The starting design is a 65-residue minibinder that lays two of its strands along the C-terminal stretch of LptC, a bacterial periplasmic protein of the lipopolysaccharide export ABC transporter.

Target sequence: MRRRRKARWLLGVLAVAVALAACDRKEEQDAAVRDPAIPDETVTDFATQESDSGRVQWTLRAPHANRFNARNVFVMDDPRIEFYDKLGNLQTTLTADKGEYLLDSHDMLAYGNVVAVSFKGEVLETDSLRYLNEADMIVSDSFVKLTRGRDVVTGIGLECDHTLDSVVIKKDVHAVVREEDGKFNQ

Starting binder: MIEIEQYLEDDKLVVRFRDDDGEIEVLDPEKSDSDEERVVEFRRDGVVFTVTLSPDEVTFSITFE

Computed backbone of the complex, before any changes:
Amino acid sequence: MRRRRKARWLLGVLAVAVALAACDRKEEQDAAVRDPAIPDETVTDFATQESDSGRVQWTLRAPHANRFNARNVFVMDDPRIEFYDKLGNLQTTLTADKGEYLLDSHDMLAYGNVVAVSFKGEVLETDSLRYLNEADMIVSDSFVKLTRGRDVVTGIGLECDHTLDSVVIKKDVHAVVREEDGKFNQ
Amino acid sequence: MIEIEQYLEDDKLVVRFRDDDGEIEVLDPEKSDSDEERVVEFRRDGVVFTVTLSPDEVTFSITFE
């Protein structure tokens, strides 16, 4: 039996084990020093849309967006959302200072000077809201102000769809409605 | 001008309607004959206000027609 063959096998096994340990330590060390505030992708002129049966339901645009893979989200500056009806007409435009696009649900968050304007001239103002894409539902837990012409409604908490045609306000409701005829029917 | 507000009176939520002459109507959920949900509509010139009252909750819906 050749003693050289046994010695080569022992040295080879030792070298492989050391290489595997070094790779594992380096990979763990690199993960431990990664700054979670550093985005995985930065996009200029971010744009995406949701379509159903070849018809655009909404578009989302922002001048700057950062992708964070761990949260599966785009975080963006100055988002602009445009909602469309089934005929392709623009119904509502929503803007904010900051936003998030959730890639799992296609939900959108908007915060800071949130303004939504319908084509009929309804204006919704709030500090923050969420668009729940599957439900086509706008939700806010913040103070909201809804205006149309001289009519003003305020409160805390809101639910509606993207059209702003029918709005539910949860509490602390105050409304001022100007009537040119001066009568109301129950 | 019509003013509509939700407020506390004697530790209960009520909805008050006022015009330029004063109070028109007060909706009190505890003065209902039943525990079921009440719905009161108030309409003017292309705006519908719907107040939904139950013992636990008062909500306000606005529809622009």

Every structure here, like every gain, loss or tie, is calculated rather than measured. All residues cited with numbers above 100 are the target's, and the rest are the binder's.

The binder's first strand forms backbone hydrogen bonds from Ile2, Ile4 and Gln6 to Val177, Ala175 and Val173. Its sixth strand does likewise from Phe60, Ile62 and Phe64 to Ile169, Val167 and Asp165. Arg44 and Phe49, on the fourth and fifth strands, rest against Val177.

Round 1 changes glutamate 5 to aspartate and glutamine 6 to methionine. Glu5 only grazes Val173 and His174, while Gln6 leans on Lys171 and hydrogen-bonds to the backbone of Asp172 and Val173. Predicted binding improves, and this becomes the current lead. Asp5 hydrogen-bonds to His174 in place of Glu3, and Met6 lies against Val173, keeping its backbone bond. Either the shorter acid or the added nonpolar contact could be responsible.

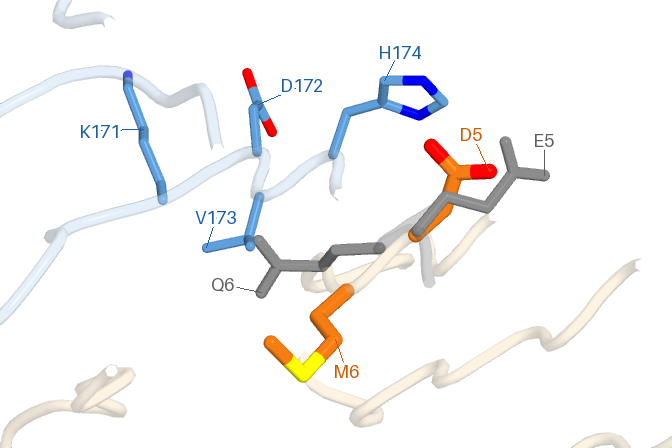
Glutamate 5 to aspartate and glutamine 6 to methionine beside Lys171 through His174, with old side chains gray, new ones orange and target residues blue. Each close-up shows one of several predicted models, with close polar atoms joined by dashes; the text follows the consensus of the predictions, so the two can differ.

Round 2 takes glutamate 3 to tyrosine, at a first-strand position touching His174. The calculation disfavors it. The ring reaches both His174 and Val176, but Asp45 loses Glu179 and Thr59 loses Val168, so accommodating it may disturb the fit elsewhere.

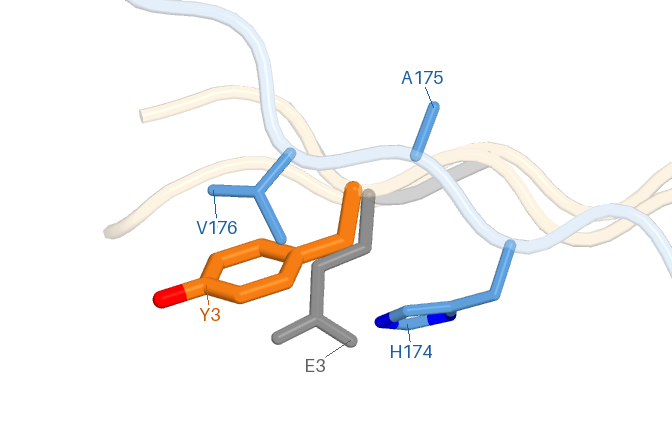
Glutamate 3 to tyrosine, with His174, Ala175 and Val176.

Round 3 combines glutamate 3 to methionine with isoleucine 4 to leucine. Glu3 contacts His174, and Ile4 pairs with the Ala175 backbone. Predicted binding is reduced. Leu4 keeps the pairing, but Met3 moves to Val176 and Thr59 again leaves Val168. An acid may suit the histidine better, though the leucine could share the blame.

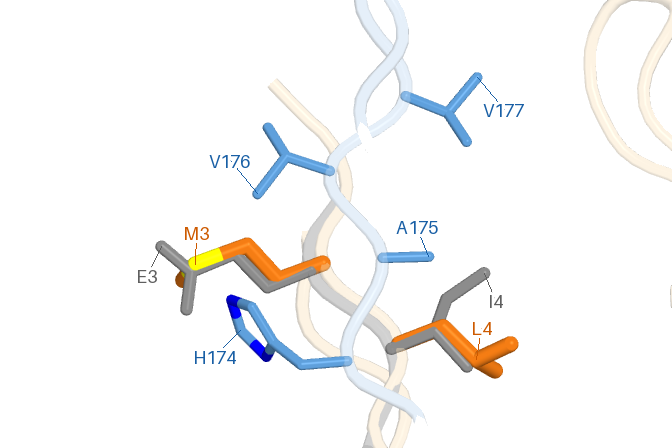
Glutamate 3 to methionine and isoleucine 4 to leucine, along His174 through Val177.

Round 4 changes tyrosine 7 to phenylalanine and phenylalanine 60 to isoleucine. Tyr7 hardly reaches Asp172, whereas Phe60 spans Ile169, Lys170, Lys171 and Val173. The pair is disfavored by the calculation. Phe7 remains peripheral, and Ile60 retains only the backbone bond and the Val173 contact, making the missing ring the likelier cause.

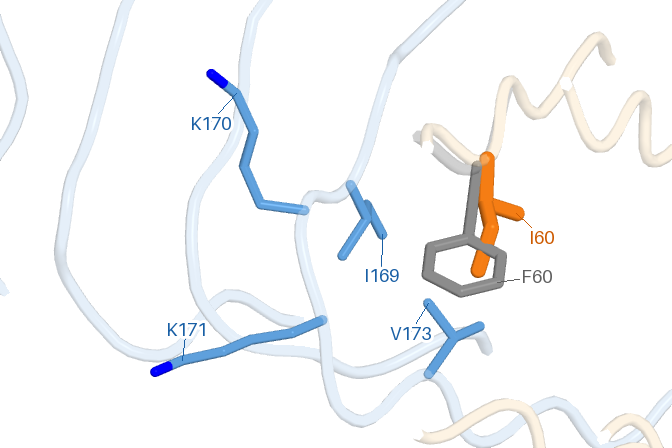
Phenylalanine 60 to isoleucine, with Ile169, Lys170, Lys171 and Val173.

Round 5 tries phenylalanine 49 to tyrosine, where the ring covers Ala175 and Val177. Predicted binding falls. Tyr49 hydrogen-bonds to Asp151 and leaves Ala175, and the binder shifts. The new polar bond appears not to repay the disrupted nonpolar packing.

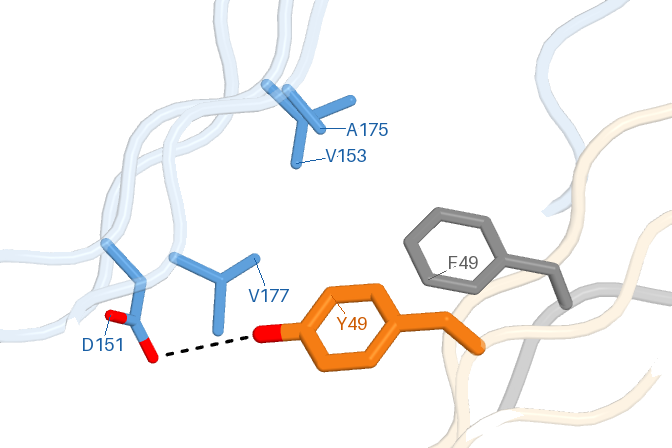
Phenylalanine 49 to tyrosine, among Asp151, Val153, Ala175 and Val177.

Round 6 changes phenylalanine 60 to histidine, replacing the ring that lies across Ile169, Val173 and the two lysines. Predicted binding drops sharply. No reliable bound arrangement emerges, so new contacts cannot be read. A smaller, more polar ring plausibly matches these hydrocarbon surfaces poorly.

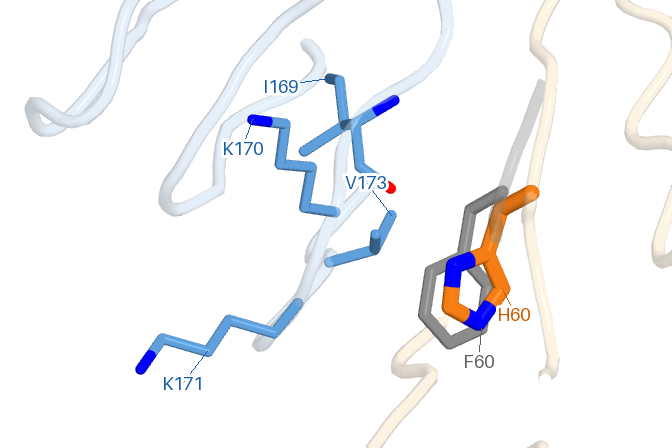
Phenylalanine 60 to histidine, near Ile169, Lys170, Lys171 and Val173.

Round 7 takes phenylalanine 60 to tyrosine, against the same patch. The calculation favors it, and it joins the current lead. Tyr60 keeps the backbone bond to Ile169 and touches Lys170, Lys171 and Val173. A six-membered ring seems to fit here, although no new contact explains the hydroxyl's advantage.

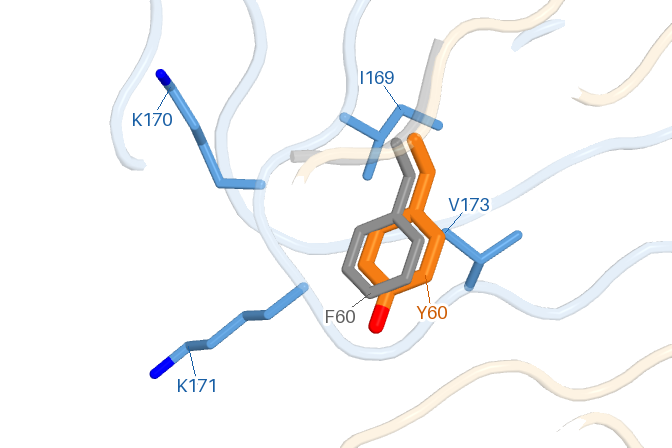
Phenylalanine 60 to tyrosine, beside Ile169, Lys170, Lys171 and Val173.

Round 8 changes isoleucine 2 to threonine and serine 61 to lysine. Ile2 pairs with Val177 and touches Glu179, while Ser61 hydrogen-bonds to Ser166. Predicted binding is improved, and both edits are kept. Thr2 holds the pairing without touching Glu179, and Lys61 stretches over Ser166 and Val168. The lysine's long stem may add useful packing, or threonine may better suit a strand edge.

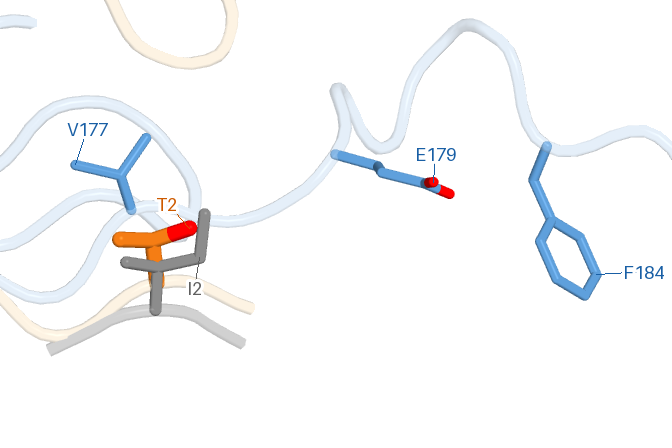
Isoleucine 2 to threonine, with Val177, Glu179 and Phe184.

Round 9 changes threonine 59 to proline, at a sixth-strand position resting on Val168. The calculation strongly disfavors it and cannot place the binder with confidence. Proline lacks an amide hydrogen and restricts the backbone, so it probably distorts the strand beside the bond from Tyr60 to Ile169.

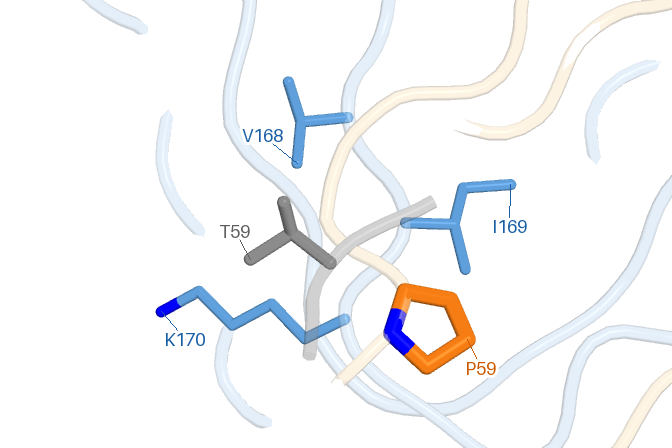
Threonine 59 to proline, next to Val168, Ile169 and Lys170.

Round 10 makes three edits: methionine 1 to serine, aspartate 45 to glycine and phenylalanine 49 to isoleucine. Met1 touches Val176 and Arg178, the loop residue Asp45 meets Val177 through Glu179, and Phe49 covers Ala175 and Val177. Predicted binding rises, and all three enter the current lead. Ser1 keeps only Arg178, while Gly45 and Ile49 scarcely reach the target. These sparser contacts do not explain the gain, and no single edit can be credited.

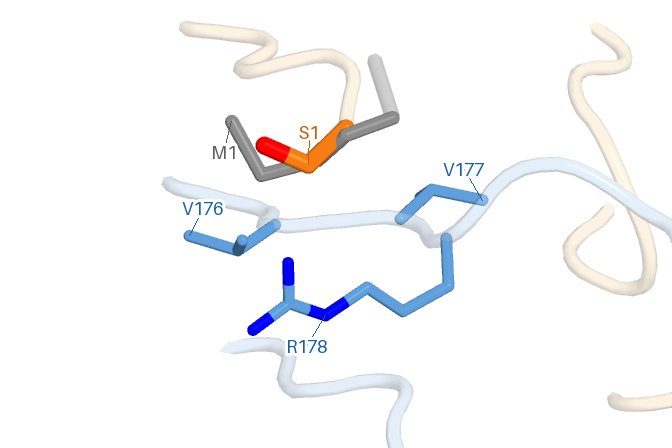
Methionine 1 to serine, with Val176, Val177 and Arg178.

Round 11 pairs aspartate 20 to proline with valine 47 to isoleucine. Asp20, in a loop, has no lasting target contact, and Val47 on the fifth strand touches Asp151 and Val177. The result is reduced predicted binding. Ile47 keeps both neighbors, but Ile4 no longer nestles against Ala175. Loop strain or crowding by the extra carbon could be at work.

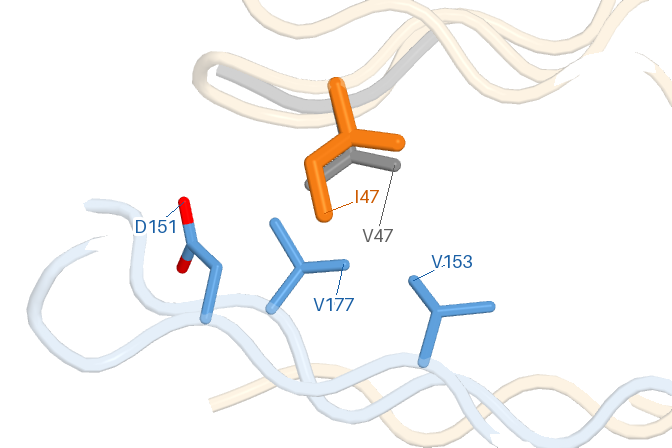
Valine 47 to isoleucine, among Asp151, Val153 and Val177.

Round 12 takes arginine 44 to valine, where the side chain leans on Val177. Predicted binding is essentially unchanged, and the current lead stands. Val44 makes the same contact, suggesting that the charge matters little.

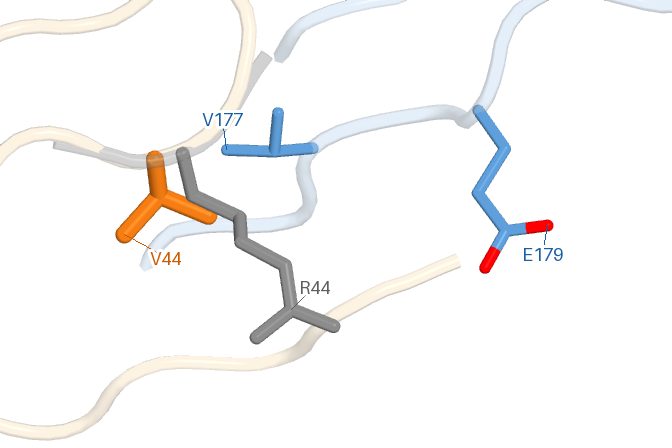
Arginine 44 to valine, near Val177 and Glu179.

Round 13 combines isoleucine 4 to valine with threonine 59 to proline. Ile4 both pairs with and presses against Ala175, and Thr59 touches Val168. Predicted binding is greatly reduced, leaving no trustworthy model of the complex. Proline alone did as much in round 9, so the valine's effect cannot be judged.

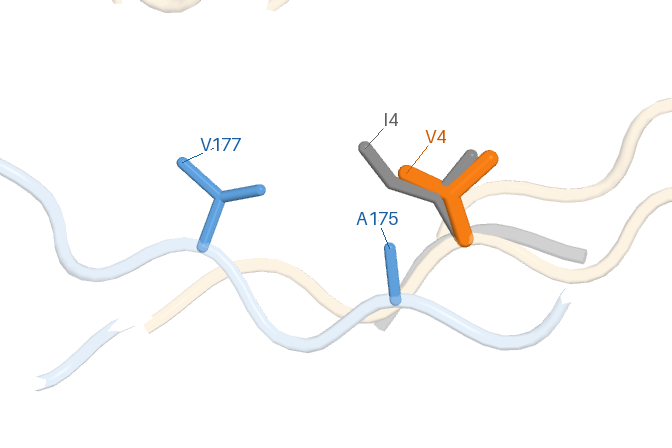
Isoleucine 4 to valine, with Ala175 and Val177.

Round 14 changes glycine 46 to asparagine and threonine 63 to isoleucine. Gly46, in a loop, brushes Asp151 and Glu180, and Thr63 skims Asp165 and Ser166. The calculation shows no clear preference, so neither is kept. Asn46 hydrogen-bonds to Glu180 and Ile63 settles on Ser166, but contacts with these target loops apparently add little.

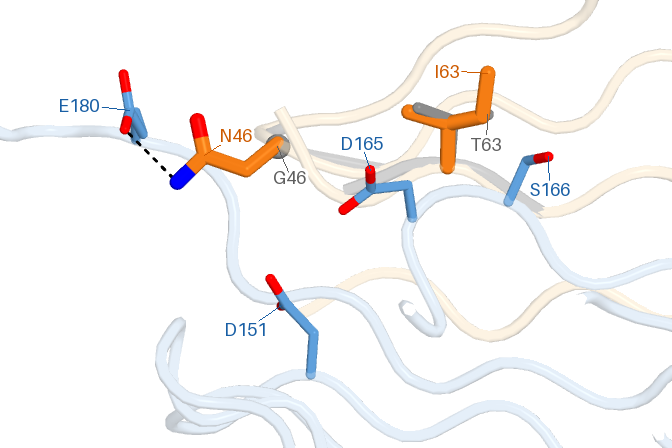
Glycine 46 to asparagine and threonine 63 to isoleucine, with Asp151, Asp165, Ser166 and Glu180.

Round 15 applies threonine 59 to proline alone to the current lead, in which Thr59 still meets Val168. Predicted binding falls steeply. The binder shifts, Pro59 makes no consistent contact, and Tyr60 loses its backbone bond to Ile169. This supports the idea that proline disrupts the strand pairing.

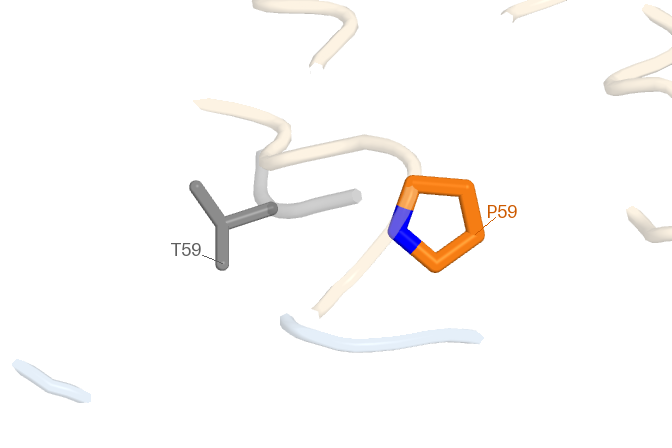
Threonine 59 to proline, with the earlier binder superimposed on the new pose.

Round 16 changes threonine 2 to isoleucine and phenylalanine 64 to tyrosine. Thr2 pairs with Val177, and Phe64 sits among Glu122, Leu146, Arg148 and Asp151. The combination is disfavored by the calculation. Ile2 regains Glu179, but Tyr64 loses Asp151 and Ser1 loses Arg178. The hydroxyl may fit poorly, or restoring isoleucine may undo part of round 8.

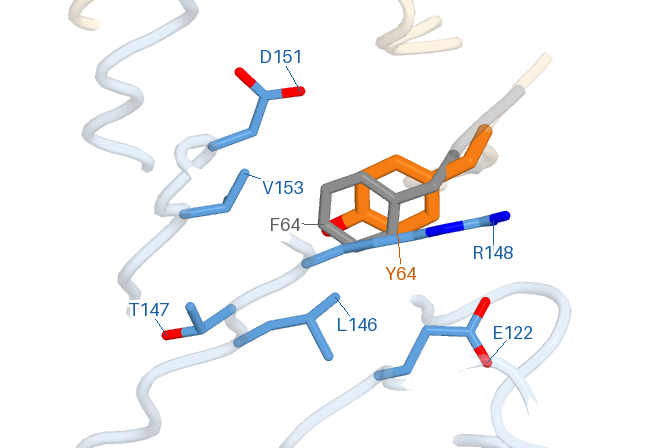
Phenylalanine 64 to tyrosine, among Glu122, Leu146, Arg148 and Asp151.

Round 17 tries threonine 50 to isoleucine on the fifth strand and glutamate 65 to leucine at the C-terminus. Neither old residue consistently touches the target. Predicted binding stays about level, and the edits are dropped. Ile50 remains out of contact and Leu65 only grazes Arg148, probably too little to matter.

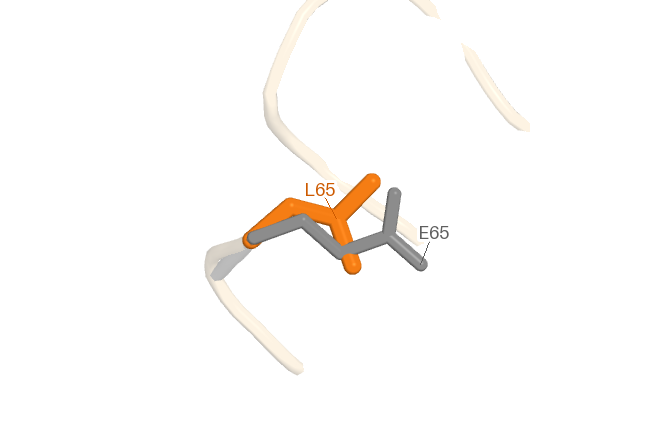
Glutamate 65 to leucine on the binder.

Round 18 joins arginine 44 to valine with valine 47 to isoleucine. Both old residues touch Val177, and Val47 also meets Asp151. With predicted binding about the same, the current lead is retained. The new side chains keep those contacts. Since Val44 alone was neutral, Ile47 seems tolerated too, which points to Pro20 as the likelier problem in round 11.

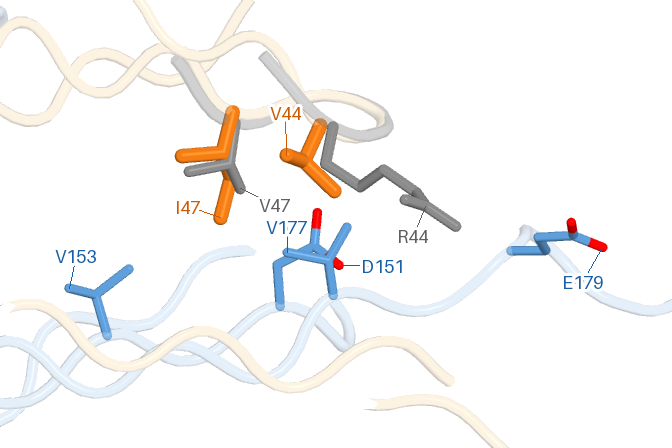
Arginine 44 to valine and valine 47 to isoleucine, with Asp151, Val153, Val177 and Glu179.

The best design is the one from round 10, which also carries the edits of rounds 1, 7 and 8. Its predicted binding is far better than the starting design's, and its interface is modelled with confidence.

Final binder: STEIDMYLEDDKLVVRFRDDDGEIEVLDPEKSDSDEERVVEFRRGGVVITVTLSPDEVTYKITFE

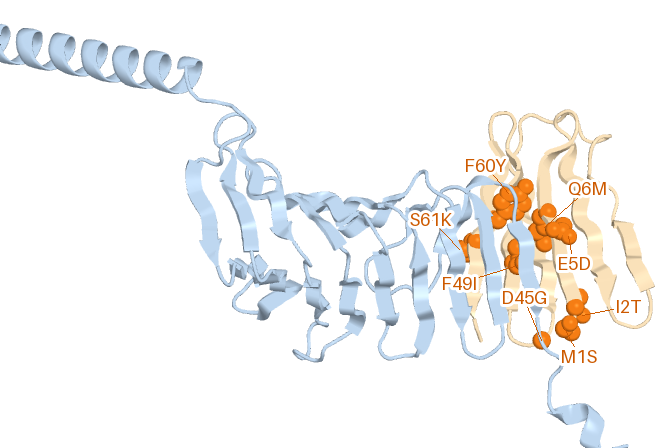
The final complex, with the target pale blue, the binder pale orange and side chains that differ from the start as orange spheres.

Against LptC, the predictions favor two uninterrupted pairing strands, with binder positions 2, 4 and 6 bonded to the backbone of Val177, Ala175 and Val173, and positions 60 and 62 to Ile169 and Val167. They favor a six-membered aromatic ring at 60, with tyrosine the best tried. The preferred design also has acids at 3 and 5 beside His174, isoleucine at 4, methionine at 6 and lysine at 61, while Ile62 and Phe64 cover the surface around Leu146, though the individual contributions of these residues are largely untested. Near Val177, arginine or valine serves at 44, and valine or isoleucine at 47. The calculations argue against proline at 59 and histidine at 60 above all, and also against tyrosine at 3 or 49.